Substitutions in a minibinder against a DUF2188 domain-containing protein

The target was a DUF2188 domain-containing protein from the Terrabacteria group.

Target sequence: MAKLSAKQRDKLPDDEFAYIADDGERKLPVNDAGHVRSAASYFSTTDFQSGDAKRKAAKKVLAAADEHGVELADTRTVTKAAKKKPAR

Starting binder sequence: SLSLEEKVKALMKLVYEYSENHDMSDTFIAFQEQLEEYQVAVQDGDSDEKLAALLEKLQKKYDVLEADLKKNGMDEILEAIRKRFEAIKEN

All structures and binding changes described here were predicted by computer, and none was measured in the lab.

Round 1. I'd call asparagine in place of the binder's Tyr16 a heavy loser for predicted binding. In the starting design, which served as the parent, this helix 1 tyrosine lay against target Leu28, Ser38 and Tyr42. The variant could not be placed reliably on the target, probably because a small polar amide cannot cover the surface that an aromatic ring does.

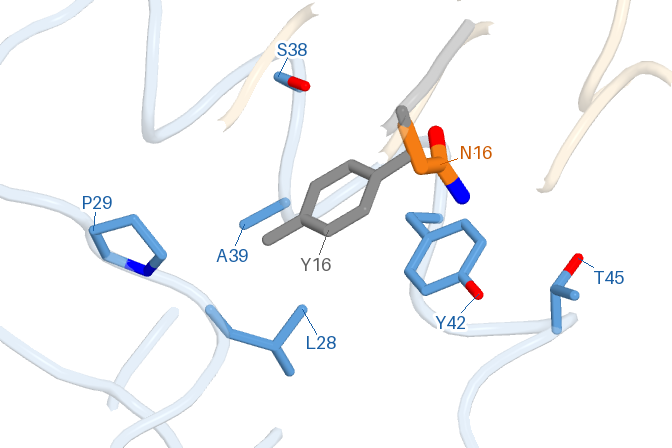
Asparagine (orange) in place of Tyr16 (gray), laid onto the parent's pose, with target residues including Leu28, Ser38 and Tyr42 in blue. These views use one predicted model apiece and draw its polar contacts as dashes; some don't hold up in repeat predictions, and the text doesn't count them.

Round 2. For predicted binding, leucine in place of Glu33 with arginine in place of Val40 was severely detrimental. On binder helix 2, Glu33 had formed a salt bridge with target Arg37, while Val40 only grazed target Ser44 and Thr77. No dependable binding mode emerged. Removing an acid and adding a base near the target's arginines may have been electrostatically costly, but neither substitution could be blamed alone.

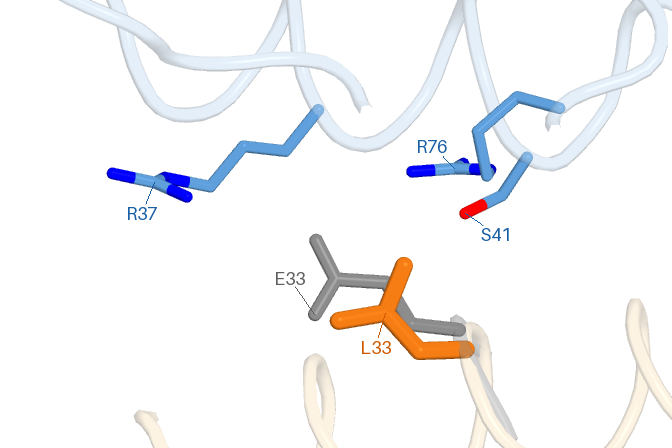
Leucine in place of Glu33, with target Arg37, Ser41 and Arg76.

Round 3. The computed binding call for isoleucine in place of Tyr16 with tryptophan in place of Asn21 was a large loss. Binder Asn21 had only brushed target Leu4, so I suspected the missing ring at 16, for which a branched aliphatic chain is a poor match in shape. With paired substitutions and an uncertain complex, that remained an inference.

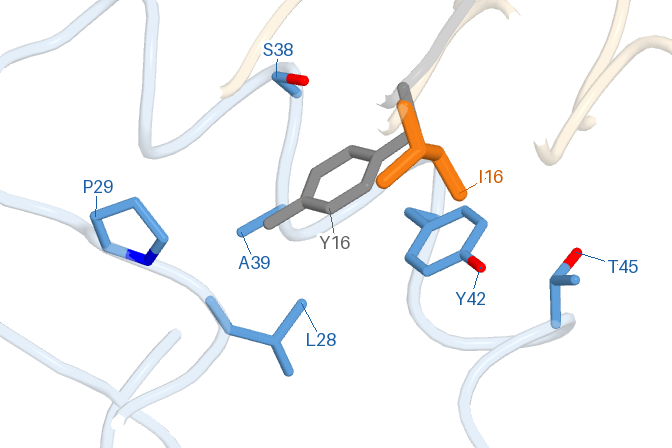
Isoleucine in place of Tyr16, laid onto the parent's pose, with target Leu28, Ser38 and Tyr42.

Round 4. Tyrosine in place of Lys13 with methionine in place of Asn21 was an essentially affinity-neutral change in the modelled complex. The tyrosine skimmed target Tyr42, just as the lysine had. The methionine settled against target Ser5 and Ala6, but this added contact brought no evident advantage, and the parent was kept.

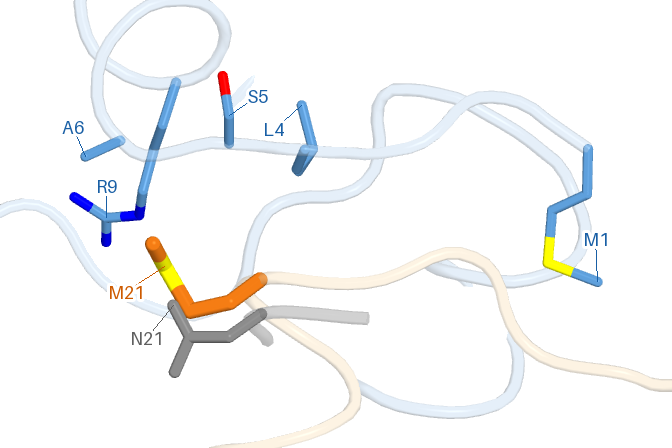
Methionine in place of Asn21, with target Leu4, Ser5, Ala6 and Arg9.

Round 5. With tryptophan in place of Glu20 and tyrosine in place of Glu33, the predicted strength of binding shrank. These binder glutamates had paired with target Arg9 and Arg37, respectively. Aromatic rings can stack on arginine, but the variant's position was too uncertain to show whether anything replaced the salt bridges.

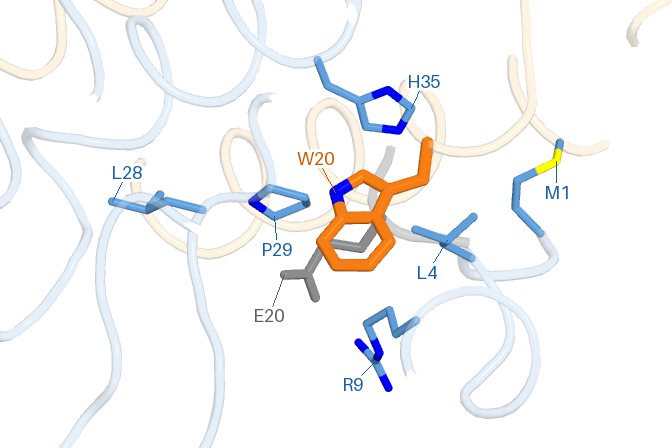
Tryptophan in place of Glu20, with target Arg9, Pro29 and His35.

Round 6. In silico, tryptophan in place of Tyr18 left affinity about where it was. Neither ring made consistent contact with the target from this helix 1 position. The hydrogen bond from binder Gln39 to target Thr45 disappeared at no apparent cost, and the parent stayed.

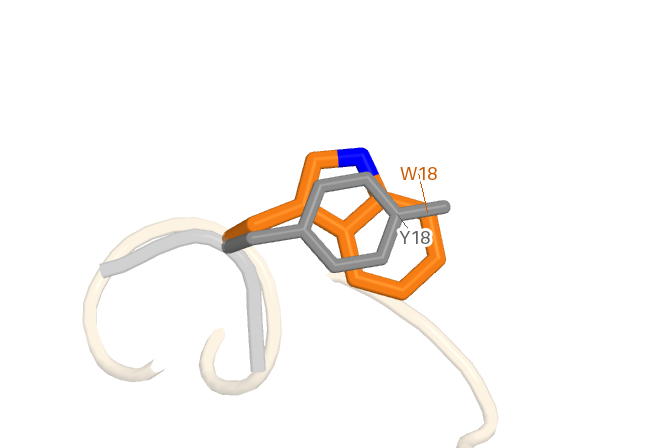
Tryptophan in place of Tyr18, with no target residue near enough to draw.

Round 7. I'd call aspartate in place of Glu20 a major loser for expected binding. The charge was preserved, yet the binder no longer docked convincingly. Being a methylene shorter, aspartate may have failed to reach target Arg9 while offering little nonpolar surface in exchange. It is also a poorer helix former.

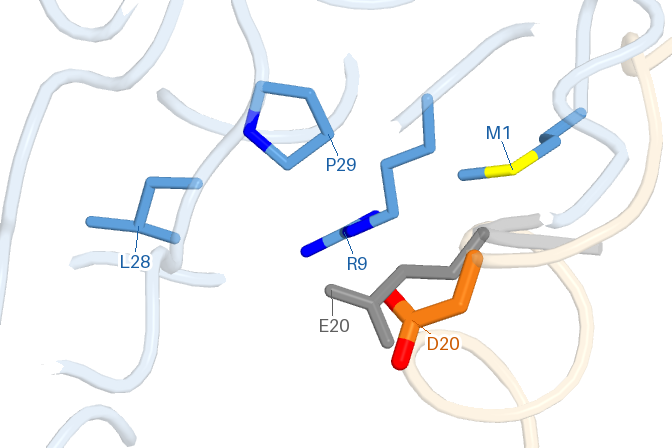
Aspartate in place of Glu20, laid onto the parent's pose, with target Arg9, Leu28 and Pro29.

Round 8. For modelled binding, phenylalanine in place of Tyr16 with leucine in place of Glu20 was strongly detrimental. The binder gave up both the hydroxyl of the ring beside target Leu28 and the acid that paired with target Arg9. There was no trustworthy complex to inspect, and I could not separate the two effects.

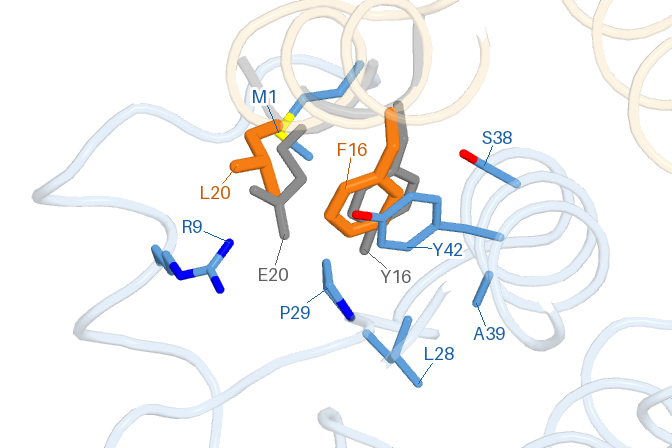
Phenylalanine in place of Tyr16 and leucine in place of Glu20, laid onto the parent's pose, with target Arg9, Leu28 and Tyr42.

Round 9. The predicted binding call for isoleucine in place of Glu20 with serine in place of Glu36 was a large gain. The salt bridge to target Arg9 was gone, but binder Ile20 hydrogen-bonded to that arginine through its backbone and rested on target Pro29. Binder Asn21 also picked up a hydrogen bond to the arginine. At position 36, serine gave up the glutamate's links to target Arg76 and Thr77, stayed against target Ser41 and hydrogen-bonded to its backbone. Binder Gln39 lost its bond to target Thr45. A closer fit plausibly outweighed the lost charge pairs, although neither substitution was tested alone. This variant became the parent.

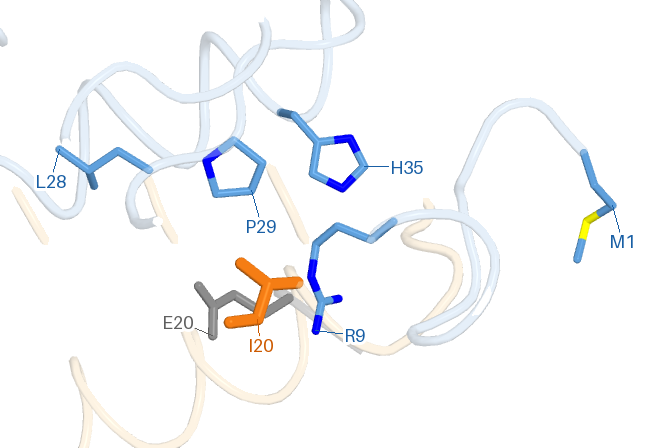
Isoleucine in place of Glu20, with target Arg9, Leu28 and Pro29.

Round 10. Phenylalanine in place of Met24 was an affinity-enhancing change in the computed complex. From the loop between the binder's first two helices, methionine had touched target Gly34, whereas the ring covered both Gly34 and His35. Binder Ile29 also came against target Ser38. Glycine leaves a helix surface open, which likely suited a flat ring. The substitution was carried forward.

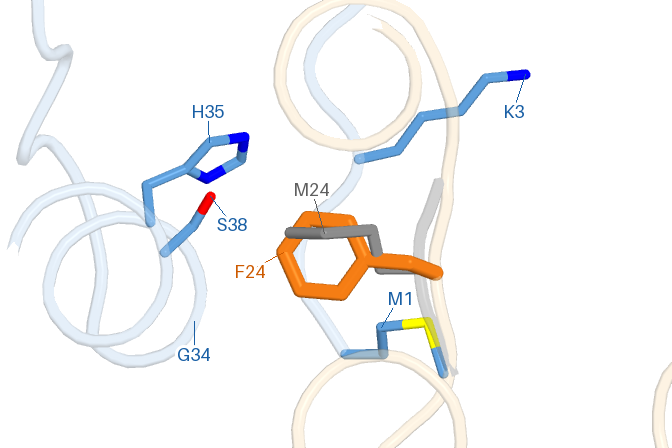
Phenylalanine in place of Met24, with target Gly34, His35 and Ser38.

Round 11. With phenylalanine in place of Gln32, the expected strength of binding grew. The glutamine had lain against target Ser38 and Ser41 and hydrogen-bonded to the former. The ring forfeited that bond, kept the packing and extended it to target Tyr42. Aromatic contact was apparently worth more here than the polar link, and this variant became the parent.

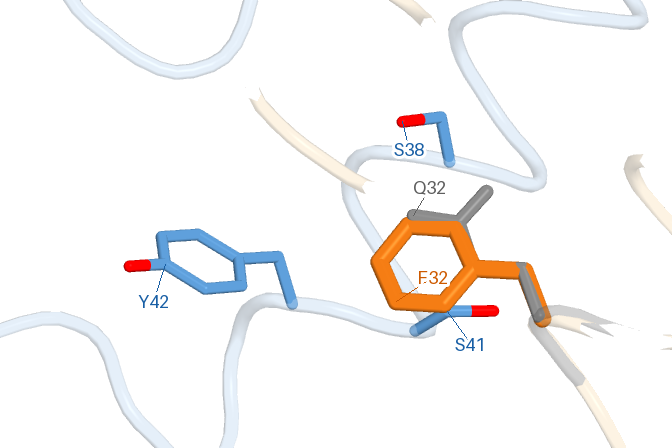
Phenylalanine in place of Gln32, with target Ser38, Ser41 and Tyr42.

Round 12. In silico, serine in place of Glu33 lowered affinity. The glutamate had run alongside target Arg37 and formed a salt bridge with it, whereas serine hydrogen-bonded to target Arg76. Binder Asp26 also lost the bridge to target Arg37 that it had acquired in the previous round. The new bond seemed poor compensation for leaving that arginine without its acidic partners.

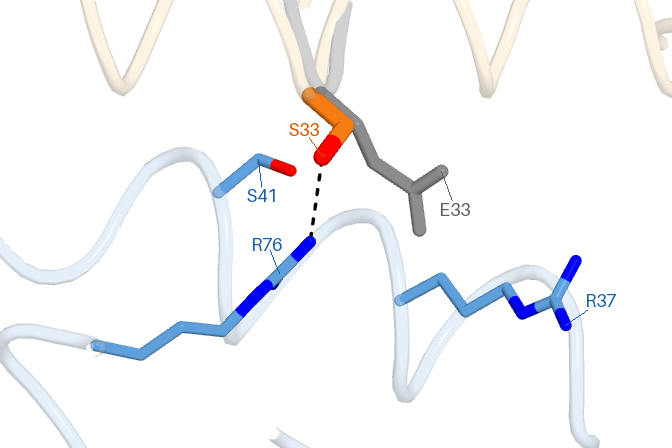
Serine in place of Glu33, with target Arg37, Ser41 and Arg76.

Round 13. I'd call proline in place of Asp23 neutral for predicted binding. Either residue leaned on target Lys3, suggesting that this loop position did not need a negative charge. A new contact between binder Lys9 and target Thr45 made no discernible difference, and the proline was not retained.

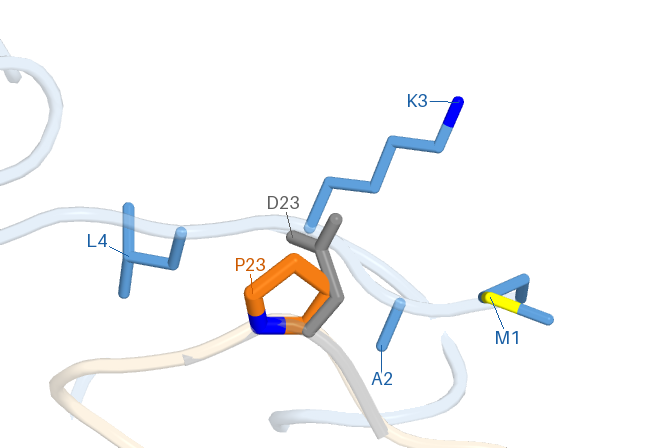
Proline in place of Asp23, with target Met1, Ala2, Lys3 and Leu4.

Round 14. For computed binding, restoring methionine in place of Phe24 was detrimental. In this parent, phenylalanine contacted target Ala2, Gly34 and His35 and shared a main-chain hydrogen bond with that alanine. Methionine met only target Met1 and Gly34. Binder Ser19 also lost its bond to target His35, and binder Ile29 and Glu33 lost their packing against target Ser38 and Arg37, respectively. This agreed with round 10 and suggested that the ring helped seat its neighbours.

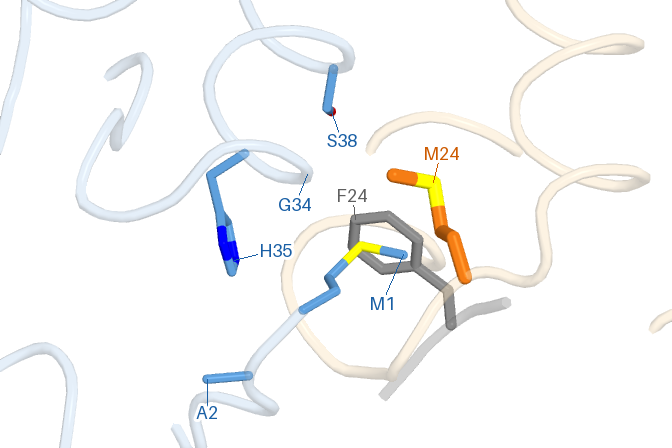
Methionine in place of Phe24, with target Met1, Ala2, Gly34 and His35.

Round 15. The modelled binding call for histidine in place of Ser19 with threonine in place of Ile20 was a large loss. Histidine still hydrogen-bonded to target Ser38, but the backbone bond to target His35 went. Threonine left target Pro29 and made only glancing contact with target Leu4 and Arg9. Binder Tyr16 traded its packing and hydrogen bond at target Leu28 for contact with target Ser38, and binder Asn21 let go of target Arg9. Extra bulk at 19, less nonpolar surface at 20, or both may have unseated this end of helix 1.

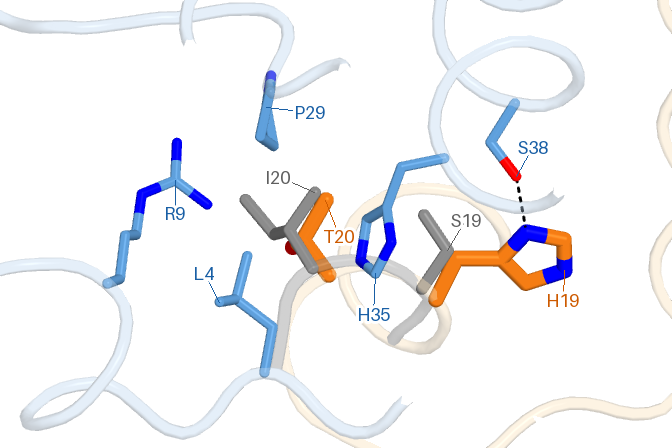
Histidine in place of Ser19 and threonine in place of Ile20, with target Arg9, Pro29, His35 and Ser38.

Round 16. Glutamine in place of Glu33 was an affinity-reducing change in the predicted complex. The amide scarcely reached target Arg37 and Ser41, and binder Asp26 again lost its salt bridge. Binder Val40 gained contact with target Thr77, while binder Gln39 came away from target Thr45. Because glutamine nearly matches glutamate in size, the result pointed to the charge as the important feature.

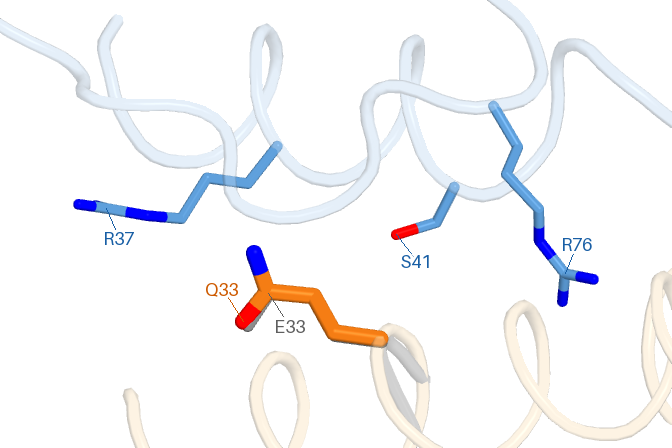
Glutamine in place of Glu33, with target Arg37, Ser41 and Arg76.

The best design overall came from round 11 and ranked far above the start in predicted binding. It carried isoleucine in place of Glu20, phenylalanine in place of both Met24 and Gln32, and serine in place of Glu36, and its interface was modelled with confidence.

Final binder sequence: SLSLEEKVKALMKLVYEYSINHDFSDTFIAFFEQLSEYQVAVQDGDSDEKLAALLEKLQKKYDVLEADLKKNGMDEILEAIRKRFEAIKEN

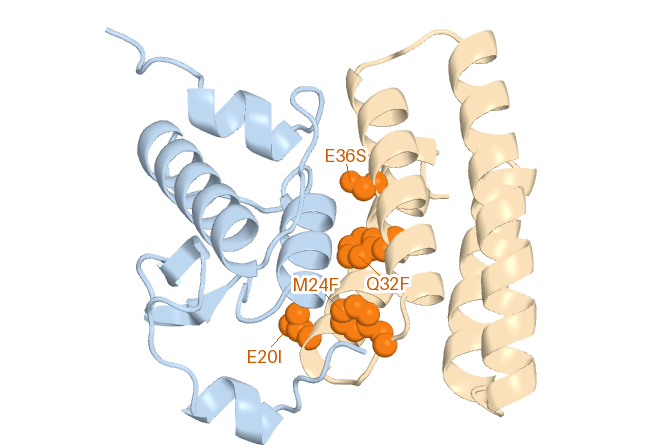
The whole final complex, with the target pale blue, the binder pale orange and the side chains that differ from the start as orange spheres.

The predictions favored a binder that covered the target helix from Gly34 to Tyr42, and the nearby Leu28 and Pro29, with aromatic and nonpolar side chains. Binder Tyr16 spanned target Leu28 and Tyr42, binder Phe24 lay over target Gly34 and His35, and binder Phe32 reached across target Ser38, Ser41 and Tyr42. Binder Ile20 and Ser36 were favored as a pair, putting a branched hydrophobe on target Pro29 and a small hydrogen-bonding residue beside target Ser41. Binder position 33 did best with an acid facing target Arg37.

The predictions argued against neutralizing binder Glu33, placing aspartate at 20 or giving up the ring at 24. Every variant lacking Tyr16 fared far worse, although only asparagine was tested alone, and histidine at 19 with threonine at 20 was similarly disfavored. Binder positions 13, 18, 21 and 23 each tolerated a substitution without predicted benefit.